# An antibody Fv against an acyl carrier protein

The most distinctive residue of this site is a helical aspartate surrounded by arginines from the antibody's light chain. It belongs to the target, an acyl carrier protein from the Bacteroidota/Chlorobiota group. Every structure and every change in binding described here is a computational prediction, with no measurement behind it.

Target sequence: MKEKIIGIMAEVFEMPINEFPTEITQGNIENWDSLKHLNLIVELEDAFDKSFEPEEIGEMTSMDKIIEMIEK

Starting Fv: VH: QVQLQQSGPRLVRPSQTLSLTCAISGDSIDTFGIAWSWIRQSPSRGLEWLGRTIYVDRFKNDYAVSVKSRITVNPDTSRNQFTLQLNSVTPEDTALYYCARSDMIEGRGAFDYWGQGTLVTVSS VL: QSALTQPASVSGSPGQSITISCTGTSSGGGGLRRVSWYQQHPDKAPKVLLYDNSKRPSGVSSRFSGSKSGNTASLTISGLQAEDQADYHCSSRANPTTMVFGGGTKLTVL

In silico complex, binder last:
């Protein structure tokens, strides 16, 4: 799961996988602006066949939160 | 009720800039997560998405690869409208042009409201 | 993703059901992203019929249904009526930021 999410992030953020920090959070990734976040959520919905609520979208700003919302 | 009203010239000469305007009523151009697109239609290529402007915390633009060197989409919050500018047009840019709205979150990017269409002919 | 493929034309008789396909190109594990469908009568703007593969906006008849499996989405029109004669278009994201349309399908009701 985590590797699949990182692959999607790399595409959406337009950054190489080897440039990702150990702790993947919006605060630690400069390319992760608000539009990139929306694009990431939409790609995750497609990839995992999910529909996220606006409240959930706002909380999905770290790898741990993203995995938590996908596994719900 | 959201409505999109298009305006602009019907005839443009080759090498000039095609400019169209889409006025919005019943919604605000700076609504969170709403994208405002230009789409064109021709017999040879069918429907072709050209680009959009989208508001989340500021306006950002995305363009189709085929036109990205020539296209600009400009939002105008004071008039609640957005424009298409397509530079250096050729007869291959002759098409019926539409503006359209999409909700990226609840609508999953589907185009739920369309303008009436503007037939633009590029000819000398 | 690249261009979406639709049949150029389909036909059916009143009361029948017909299905229009929309197929994306696949490159390994990447499938067709979520699809929307549009109906377009002559000289009119397209009108959204379905989004998110199968959801109907308010005011769209339940005769229109949709599904997506792998790299192919389908629009099904049941109880075909004369007014269903139109062009039908599918659309999906080509990548995280750009959209594409299928070539369109002309439906003739005989």
């Amino acid at each position: 799961m985590k590797e699949k999410i990182i692959g999607i992030m790399a595409e959406v953020f337009e950054m190489p996988i080897n440039e990702f920090p150990t702790e993947i959070t919006q605060g630690n990734i400069e390319n992760w602006d608000s539009l990139k976040h929306l694009n990431l959520i939409v790609e995750l919905e497609d990839a995992f066949d999910k529909s996220f609520e606006p409240e959930e979208i706002g909380e999905m700003t770290s790898m741990d939160k993203i995995i938590e919302m996908i596994e719900k | 009720q959201v409505q999109l009203q298009q305006s602009g010239p019907r005839l443009v000469r080759p090498s000039q800039t095609l400019s169209l305007t889409c006025a919005i009523s019943g919604d605000s151009i700076d609504t969170f997560g709403i994208a405002w697109s230009w789409i064109r239609q021709s017999p040879s290529r069918g429907l072709e998405w050209l680009g959009r402007t989208i508001y989340v915390d500021r306006f950002k633009n995305d363009y189709a690869v085929s036109v990205k060197s020539r296209i600009t989409v400009n939002p105008d919050t004071s008039r609640n409208q957005f424009t298409l500018q397509l530079n250096s047009v050729t007869p291959e840019d002759t098409a019926l042009y539409y503006c359209a709205r999409s909700d990226m979150i609840e609508g999953r990017g589907a185009f739920d409201y369309w303008g009436q269409g503007t037939l633009v002919t590029v000819s000398s | 993703q690249s261009a979406l493929t639709q049949p150029a034309s389909v036909s059916g008789s009143p009361g029948q059901s017909i299905t229009i396909s929309c197929t994306g190109t696949s490159s390994g594990g990447g499938g067709l992203r979520r699809v929307s469908w549009y109906q377009q009568h002559p000289d009119k703007a397209p009108k959204v019929l379905l989004y998110d593969n199968s959801k109907r906006p308010s005011g769209v008849s339940s005769r229109f249904s949709g599904s997506k499996s792998g790299n192919t989405a389908s629009l099904t029109i049941s109880g075909l009526q004369a007014e269903d004669q139109a062009d039908y278009h599918c659309s999906s994201r080509a990548n995280p930021t750009t959209m594409v349309f299928g070539g369109g399908t002309k439906l003739t009701v005989l």

That aspartate is target Asp46, part of an acidic patch with Glu11, Glu43, Glu45 and Asp49. Next to it, target Leu35, Leu38 and Val42 form a hydrophobic ridge, largely covered by the heavy chain. Antibody residues are marked heavy or light and numbered sequentially along each chain. Each mutant is built on the best design so far, called the reference, and compared with it.

## Light CDR3 and the loops around the ridge

Heavy K60I + light R93Y is expected to be a far weaker binder than the starting Fv. In the reference, heavy Lys60 rests against target Leu35, while light Arg93 lies over target Val42 and pairs with Glu43 and Asp46. The mutant cannot be placed reliably on the target, so its contacts are unknown.

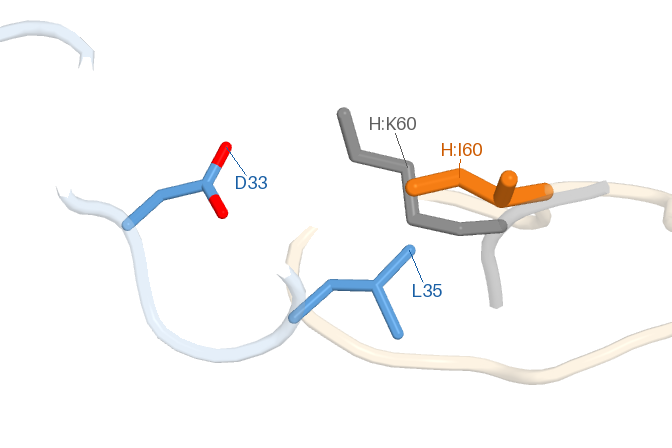
Heavy K60I near target Asp33 and Leu35, with the old side chain gray, the new one orange and target residues blue. Dashes in these pictures mark polar contacts in a single prediction; only those that persist from model to model count as bonds in the text.

Light R34N + R93Y is predicted to destabilize the complex severely. Light Arg34 ordinarily forms salt bridges with target Asp46 and Asp49 and hydrogen bonds to the backbone of Glu45 and Lys50. No dependable structure emerges, but withdrawing two positive charges from an acidic surface is a plausible cause.

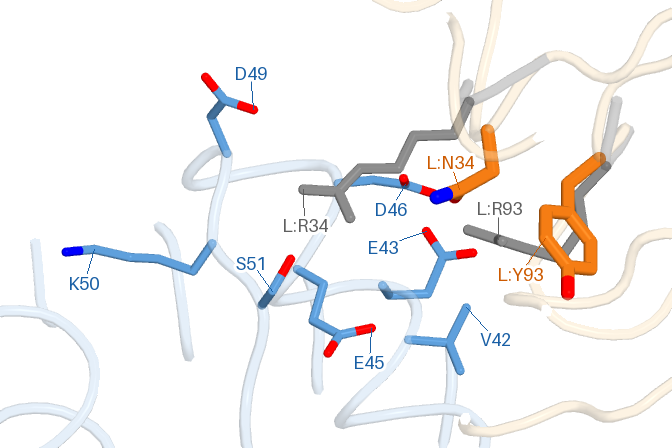
Light R34N + R93Y, overlaid on the reference pose, near target Val42, Glu43, Asp46 and Asp49.

With heavy G33I + heavy V56L + light R93Y, a much weaker binder is expected. Heavy Gly33 only grazes target Leu38 and heavy Val56 sits against target Ser34 and Leu35; where their larger successors lie is uncertain. All the mutants so far share light R93Y, which makes it a suspect, although none tests it alone.

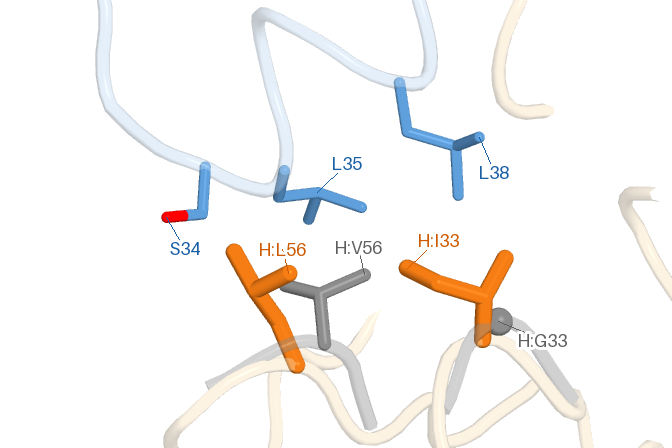
Heavy G33I + V56L, overlaid on the reference pose, beside target Ser34, Leu35 and Leu38.

## The heavy chain at target Leu35 and Leu38

Heavy I105L is predicted to stabilize the complex and becomes the reference. The isoleucine touches target Leu38, and the leucine keeps that contact while also reaching target Ile57. The two side chains are the same size, so moving the branch one carbon outward probably gives a better fit to this nonpolar surface.

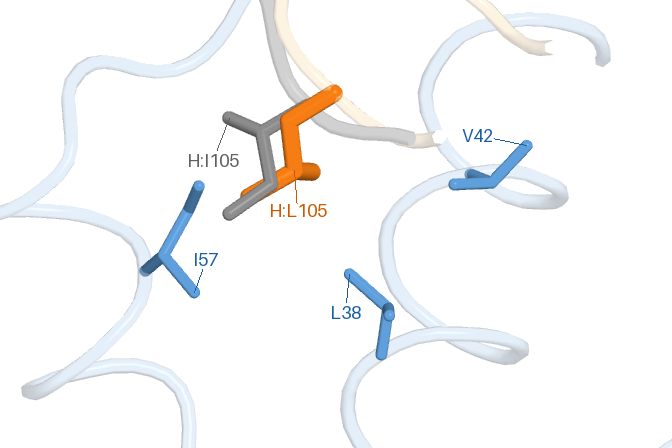
Heavy I105L with target Leu38, Val42 and Ile57.

Heavy I34V + V56A is expected to be a stronger binder, and both replacements are carried forward. Heavy position 34 makes no lasting target contact in either form, and heavy Ala56 meets target Ser34 and Leu35 as the valine does. The differences lie elsewhere: heavy Phe32 settles onto target Ser34 and Leu38, heavy Arg108 trades a hydrogen bond to target Ser51 for packing against Glu45, and heavy Leu105 leaves target Ile57. Smaller side chains may let the loops reseat, but neither replacement can be credited alone.

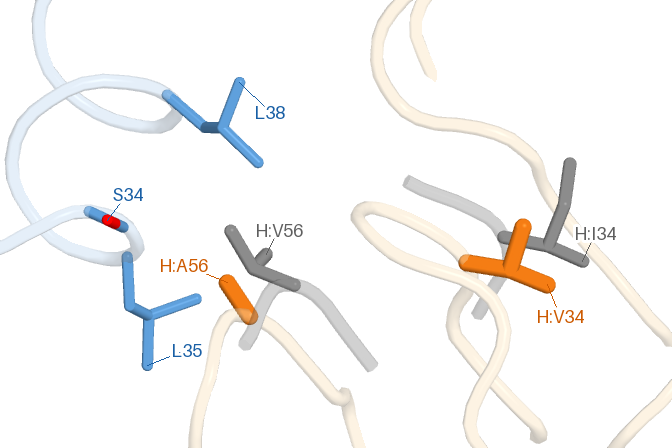
Heavy I34V + V56A with target Ser34, Leu35 and Leu38.

## The light chain at target Glu43 and Asp46

Light R93V is predicted to destabilize the complex greatly. Valine loses the arginine's salt bridges and only brushes target Val42, and several contacts shift elsewhere. This single replacement suggests that the position needs both length and charge, with an aliphatic stem to cover the ridge and a guanidinium to reach the carboxylates beyond.

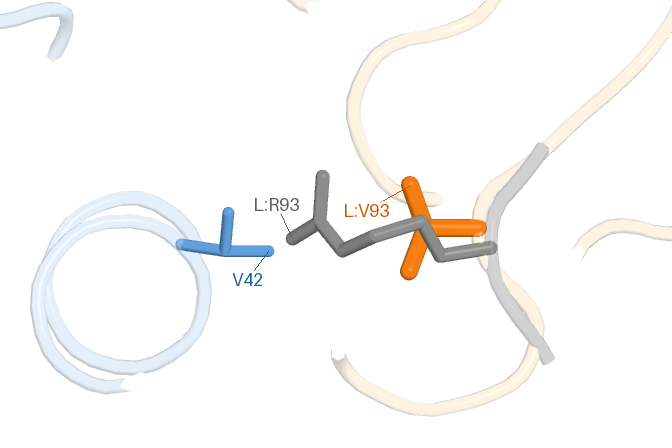
Light R93V beside target Val42, with the reference binder overlaid on the new pose.

Heavy L105D + light R34N + light N95R gives what is expected to be a far weaker binder. In the reference, heavy Leu105 covers target Leu38, light Arg34 engages the acidic patch, and light Asn95 skims target Glu11 and Glu43. The mutant has no trustworthy placement. A carboxylate against leucine would be costly to desolvate, though its effect cannot be separated from the others.

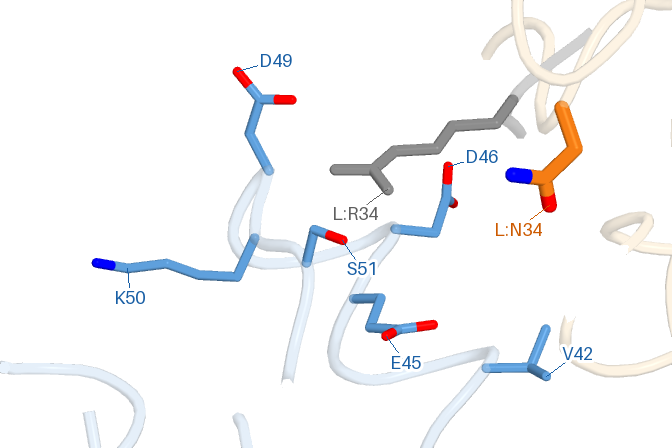
Light R34N near target Glu45, Asp46, Asp49 and Lys50.

Light R33K leaves predicted stability about the same and is not adopted. Lysine preserves the salt bridge to target Glu43 and the packing against Asp46, but gives up Glu11. Light Arg93 also loses its bridge to target Asp46, so both lost pairings appear dispensable here.

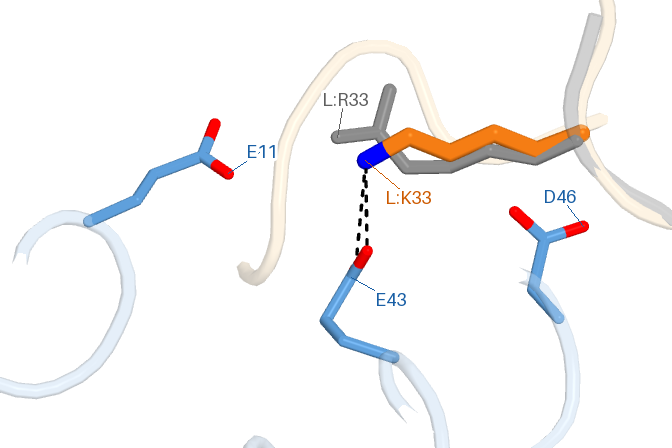
Light R33K with target Glu11, Glu43 and Asp46.

Heavy D112A + light G31R + light V35A is predicted to stabilize the complex, making this the new reference. Where glycine has no steady contact, light Arg31 forms salt bridges with target Glu43 and Asp46. Meanwhile light Arg93 releases target Asp46, and light Asp52 comes near the like-charged target Glu45. The new arginine is the obvious candidate for the gain, since the other two positions stay off the target, but they could contribute through loop shape or net charge.

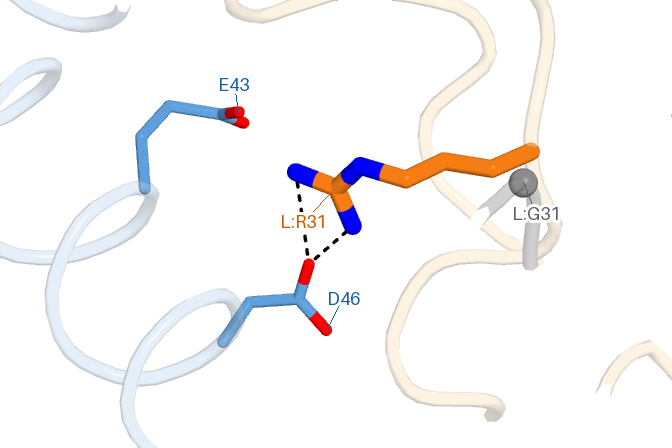
Light G31R with target Glu43 and Asp46.

Light R31G + R34K is expected to be a much weaker binder. Returning to glycine removes the new bridges to target Glu43 and Asp46. Light Lys34 still holds target Asp46 and the Lys50 backbone, but lacks the arginine's contacts with Glu45 and Asp49, so the loop loosens its grip at both positions.

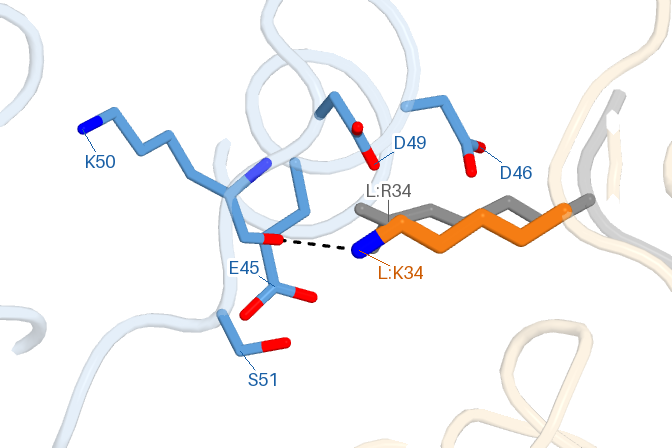
Light R34K beside target Glu45, Asp46, Asp49 and Lys50.

## Around target Glu45 and along its helix

For heavy F32I + R108Y, the prediction is a large destabilization. Heavy Ile32 fails to keep the phenylalanine's packing against target Ser34 and Leu38. Heavy Tyr108 offers a hydrogen bond to target Ser51 in place of a salt bridge to Glu45 and a hydrogen bond to the Phe52 backbone. Either loss could matter.

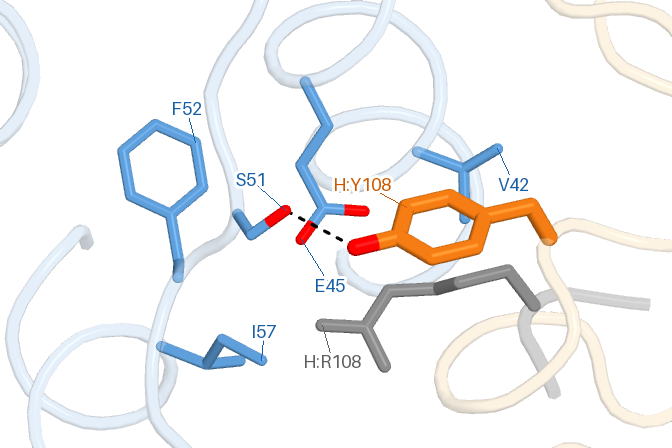
Heavy R108Y among target Val42, Glu45, Ser51, Phe52 and Ile57.

Light R34K alone is expected to be a weaker binder. Contacts with target Glu45 and Asp49 again disappear, so positive charge is not enough to reproduce what arginine does here. The penalty is smaller than with light R31G included, which supports a real contribution from light Arg31 in the model.

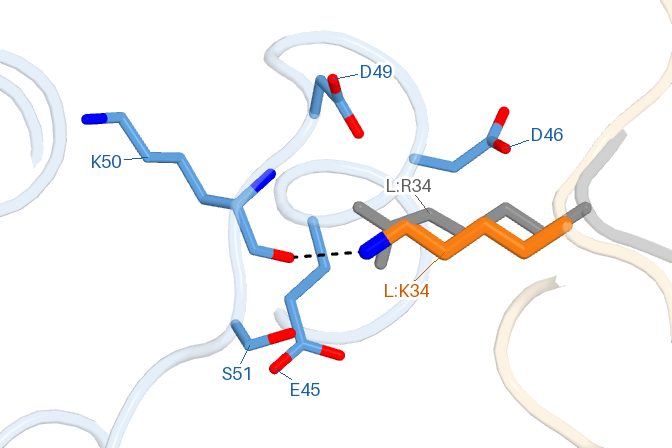
Light R34K with target Glu45, Asp46 and Asp49 through Ser51.

Light R31Y + R93K + P96Y is predicted to destabilize the complex sharply. Light Tyr31 has no stable contact, and light Lys93 still lies on target Val42 but no longer pairs with Glu43. Light Tyr96 touches target Val12, Asn39 and Glu43, whereas proline covers Glu11, Val12 and Glu43. The lost salt bridges are a likely cause, though the bulkier ring may add to the damage.

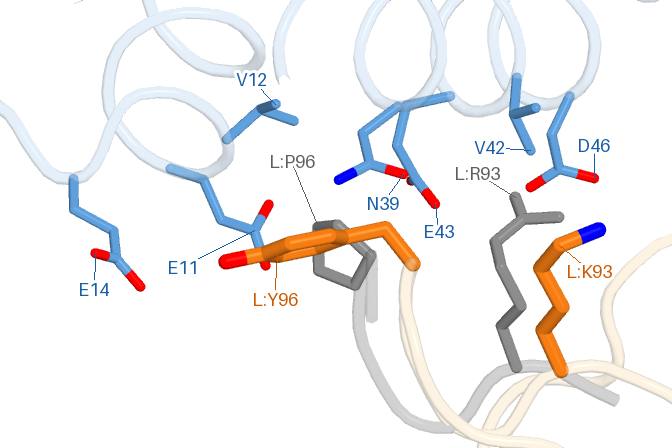
Light R93K + P96Y near target Glu11, Val12, Asn39, Val42 and Glu43.

Heavy A56W + light R34K + light P96D is expected to be a far weaker binder, and its position on the target is unresolved. Beyond the lysine's known penalty, tryptophan may crowd target Ser34 and Leu35 where alanine fits. The aspartate would also bring negative charge to the proline's place beside target Glu11 and Glu43.

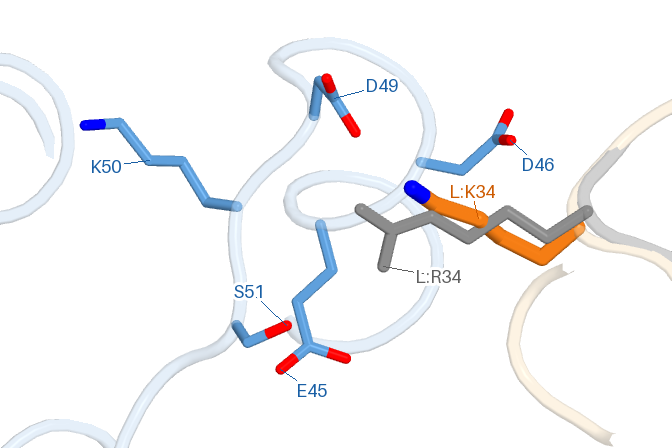
Light R34K, overlaid on the reference pose, near target Glu45, Asp46 and Asp49.

Heavy R108I by itself is predicted to destabilize the complex severely. Isoleucine finds target Val42 but abandons the Glu45 salt bridge and the hydrogen bond to the Phe52 backbone. As with tyrosine at this position, a substitute contact apparently cannot make up for the arginine's polar interactions.

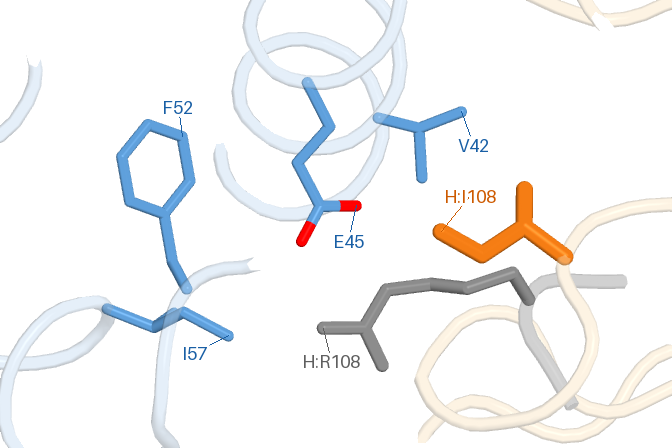
Heavy R108I with target Val42, Glu45, Phe52 and Ile57.

## Light CDR1 and the target loop at Asp49

Heavy R58S + light R34A is expected to be a weaker binder. Heavy Ser58 loses the salt bridge to target Asp33, and light Ala34 retains only a backbone hydrogen bond to target Asp46. Light Lys68 now pairs with that aspartate, but heavy Phe32 slips off target Leu38 and heavy Arg108 off target Phe52. The cost cannot be assigned to one replacement.

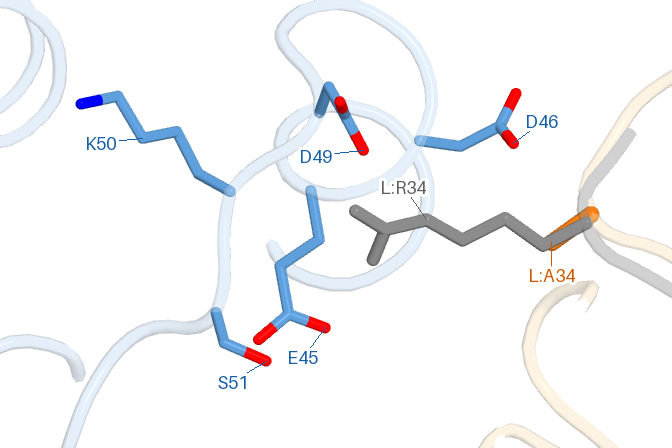
Light R34A near target Glu45, Asp46, Asp49 and Lys50.

Light R34N is predicted neither to stabilize nor to destabilize the complex appreciably, and the reference stands. Asparagine keeps the packing and backbone hydrogen bond with target Asp46 while losing Glu45, Asp49 and Lys50. Light Lys68 again bridges to target Asp46, a possible compensation that the light R34K mutants lack. This also suggests that the earlier combinations containing light R34N suffer mainly from their other replacements, although their backgrounds differ.

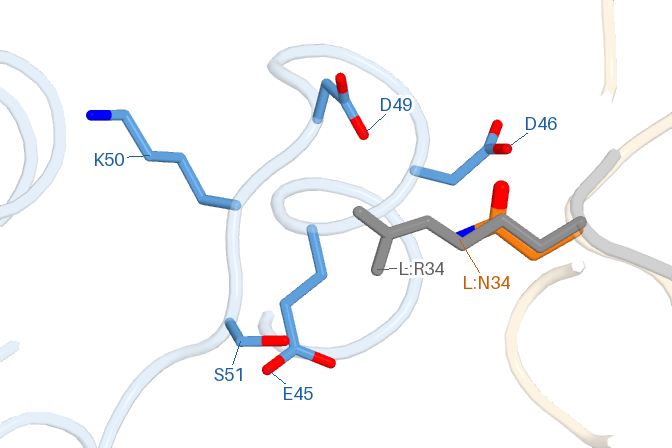
Light R34N beside target Glu45, Asp46 and Asp49 through Ser51.

Heavy K60M + heavy M104V + light R34Q is expected to bind about as well as the reference and is not retained. Heavy Met60 lies against target Leu35 as lysine does, suggesting that the aliphatic chain is what counts there. Heavy Val104 touches target Leu38 instead of Val42, and heavy Leu105 regains target Ile57. Light Gln34 behaves like asparagine, again with light Lys68 pairing to target Asp46.

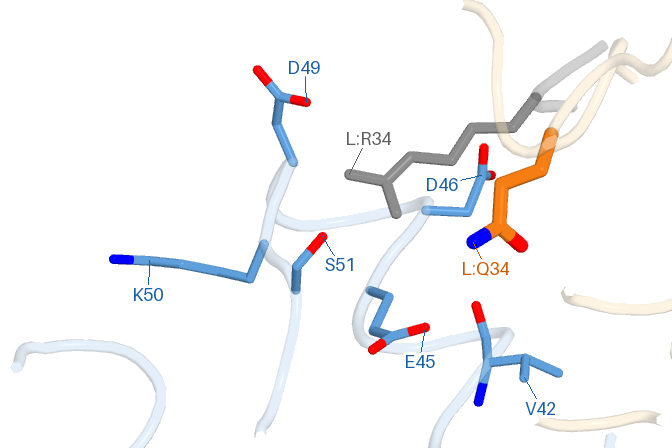
Light R34Q with target Glu45, Asp46, Asp49 and Lys50.

## The whole interface

The best design overall carries heavy I34V + V56A + I105L + D112A and light G31R + V35A. It is expected to be a much stronger binder than the starting Fv, and its interface is modelled with confidence.

Final Fv: VH: QVQLQQSGPRLVRPSQTLSLTCAISGDSIDTFGVAWSWIRQSPSRGLEWLGRTIYADRFKNDYAVSVKSRITVNPDTSRNQFTLQLNSVTPEDTALYYCARSDMLEGRGAFAYWGQGTLVTVSS VL: QSALTQPASVSGSPGQSITISCTGTSSGGGRLRRASWYQQHPDKAPKVLLYDNSKRPSGVSSRFSGSKSGNTASLTISGLQAEDQADYHCSSRANPTTMVFGGGTKLTVL

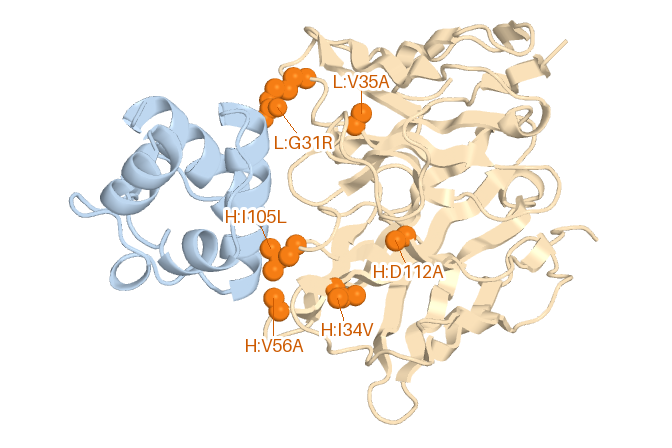
The final complex, with the target pale blue, the binder pale orange and side chains that differ from the start as orange spheres.

On the acidic patch, the predictions favor arginine at heavy 108, facing target Glu45 and the Phe52 backbone, and at light 93, crossing target Val42 to Glu43. Single replacements support both, while combined ones support arginine at light 31, facing target Glu43 and Asp46. Light 33 accepts lysine as well as arginine. Light 34 accepts arginine or a neutral amide, yet fares worse with lysine.

On the ridge, they favor closely fitting nonpolar side chains: leucine at heavy 105 and, with less direct evidence, phenylalanine at heavy 32 and a small residue at heavy 56. They argue against replacing the key arginines with hydrophobic or aromatic residues. More tentatively, they also disfavor bulk at heavy 56 and negative charge at heavy 105 or light 96.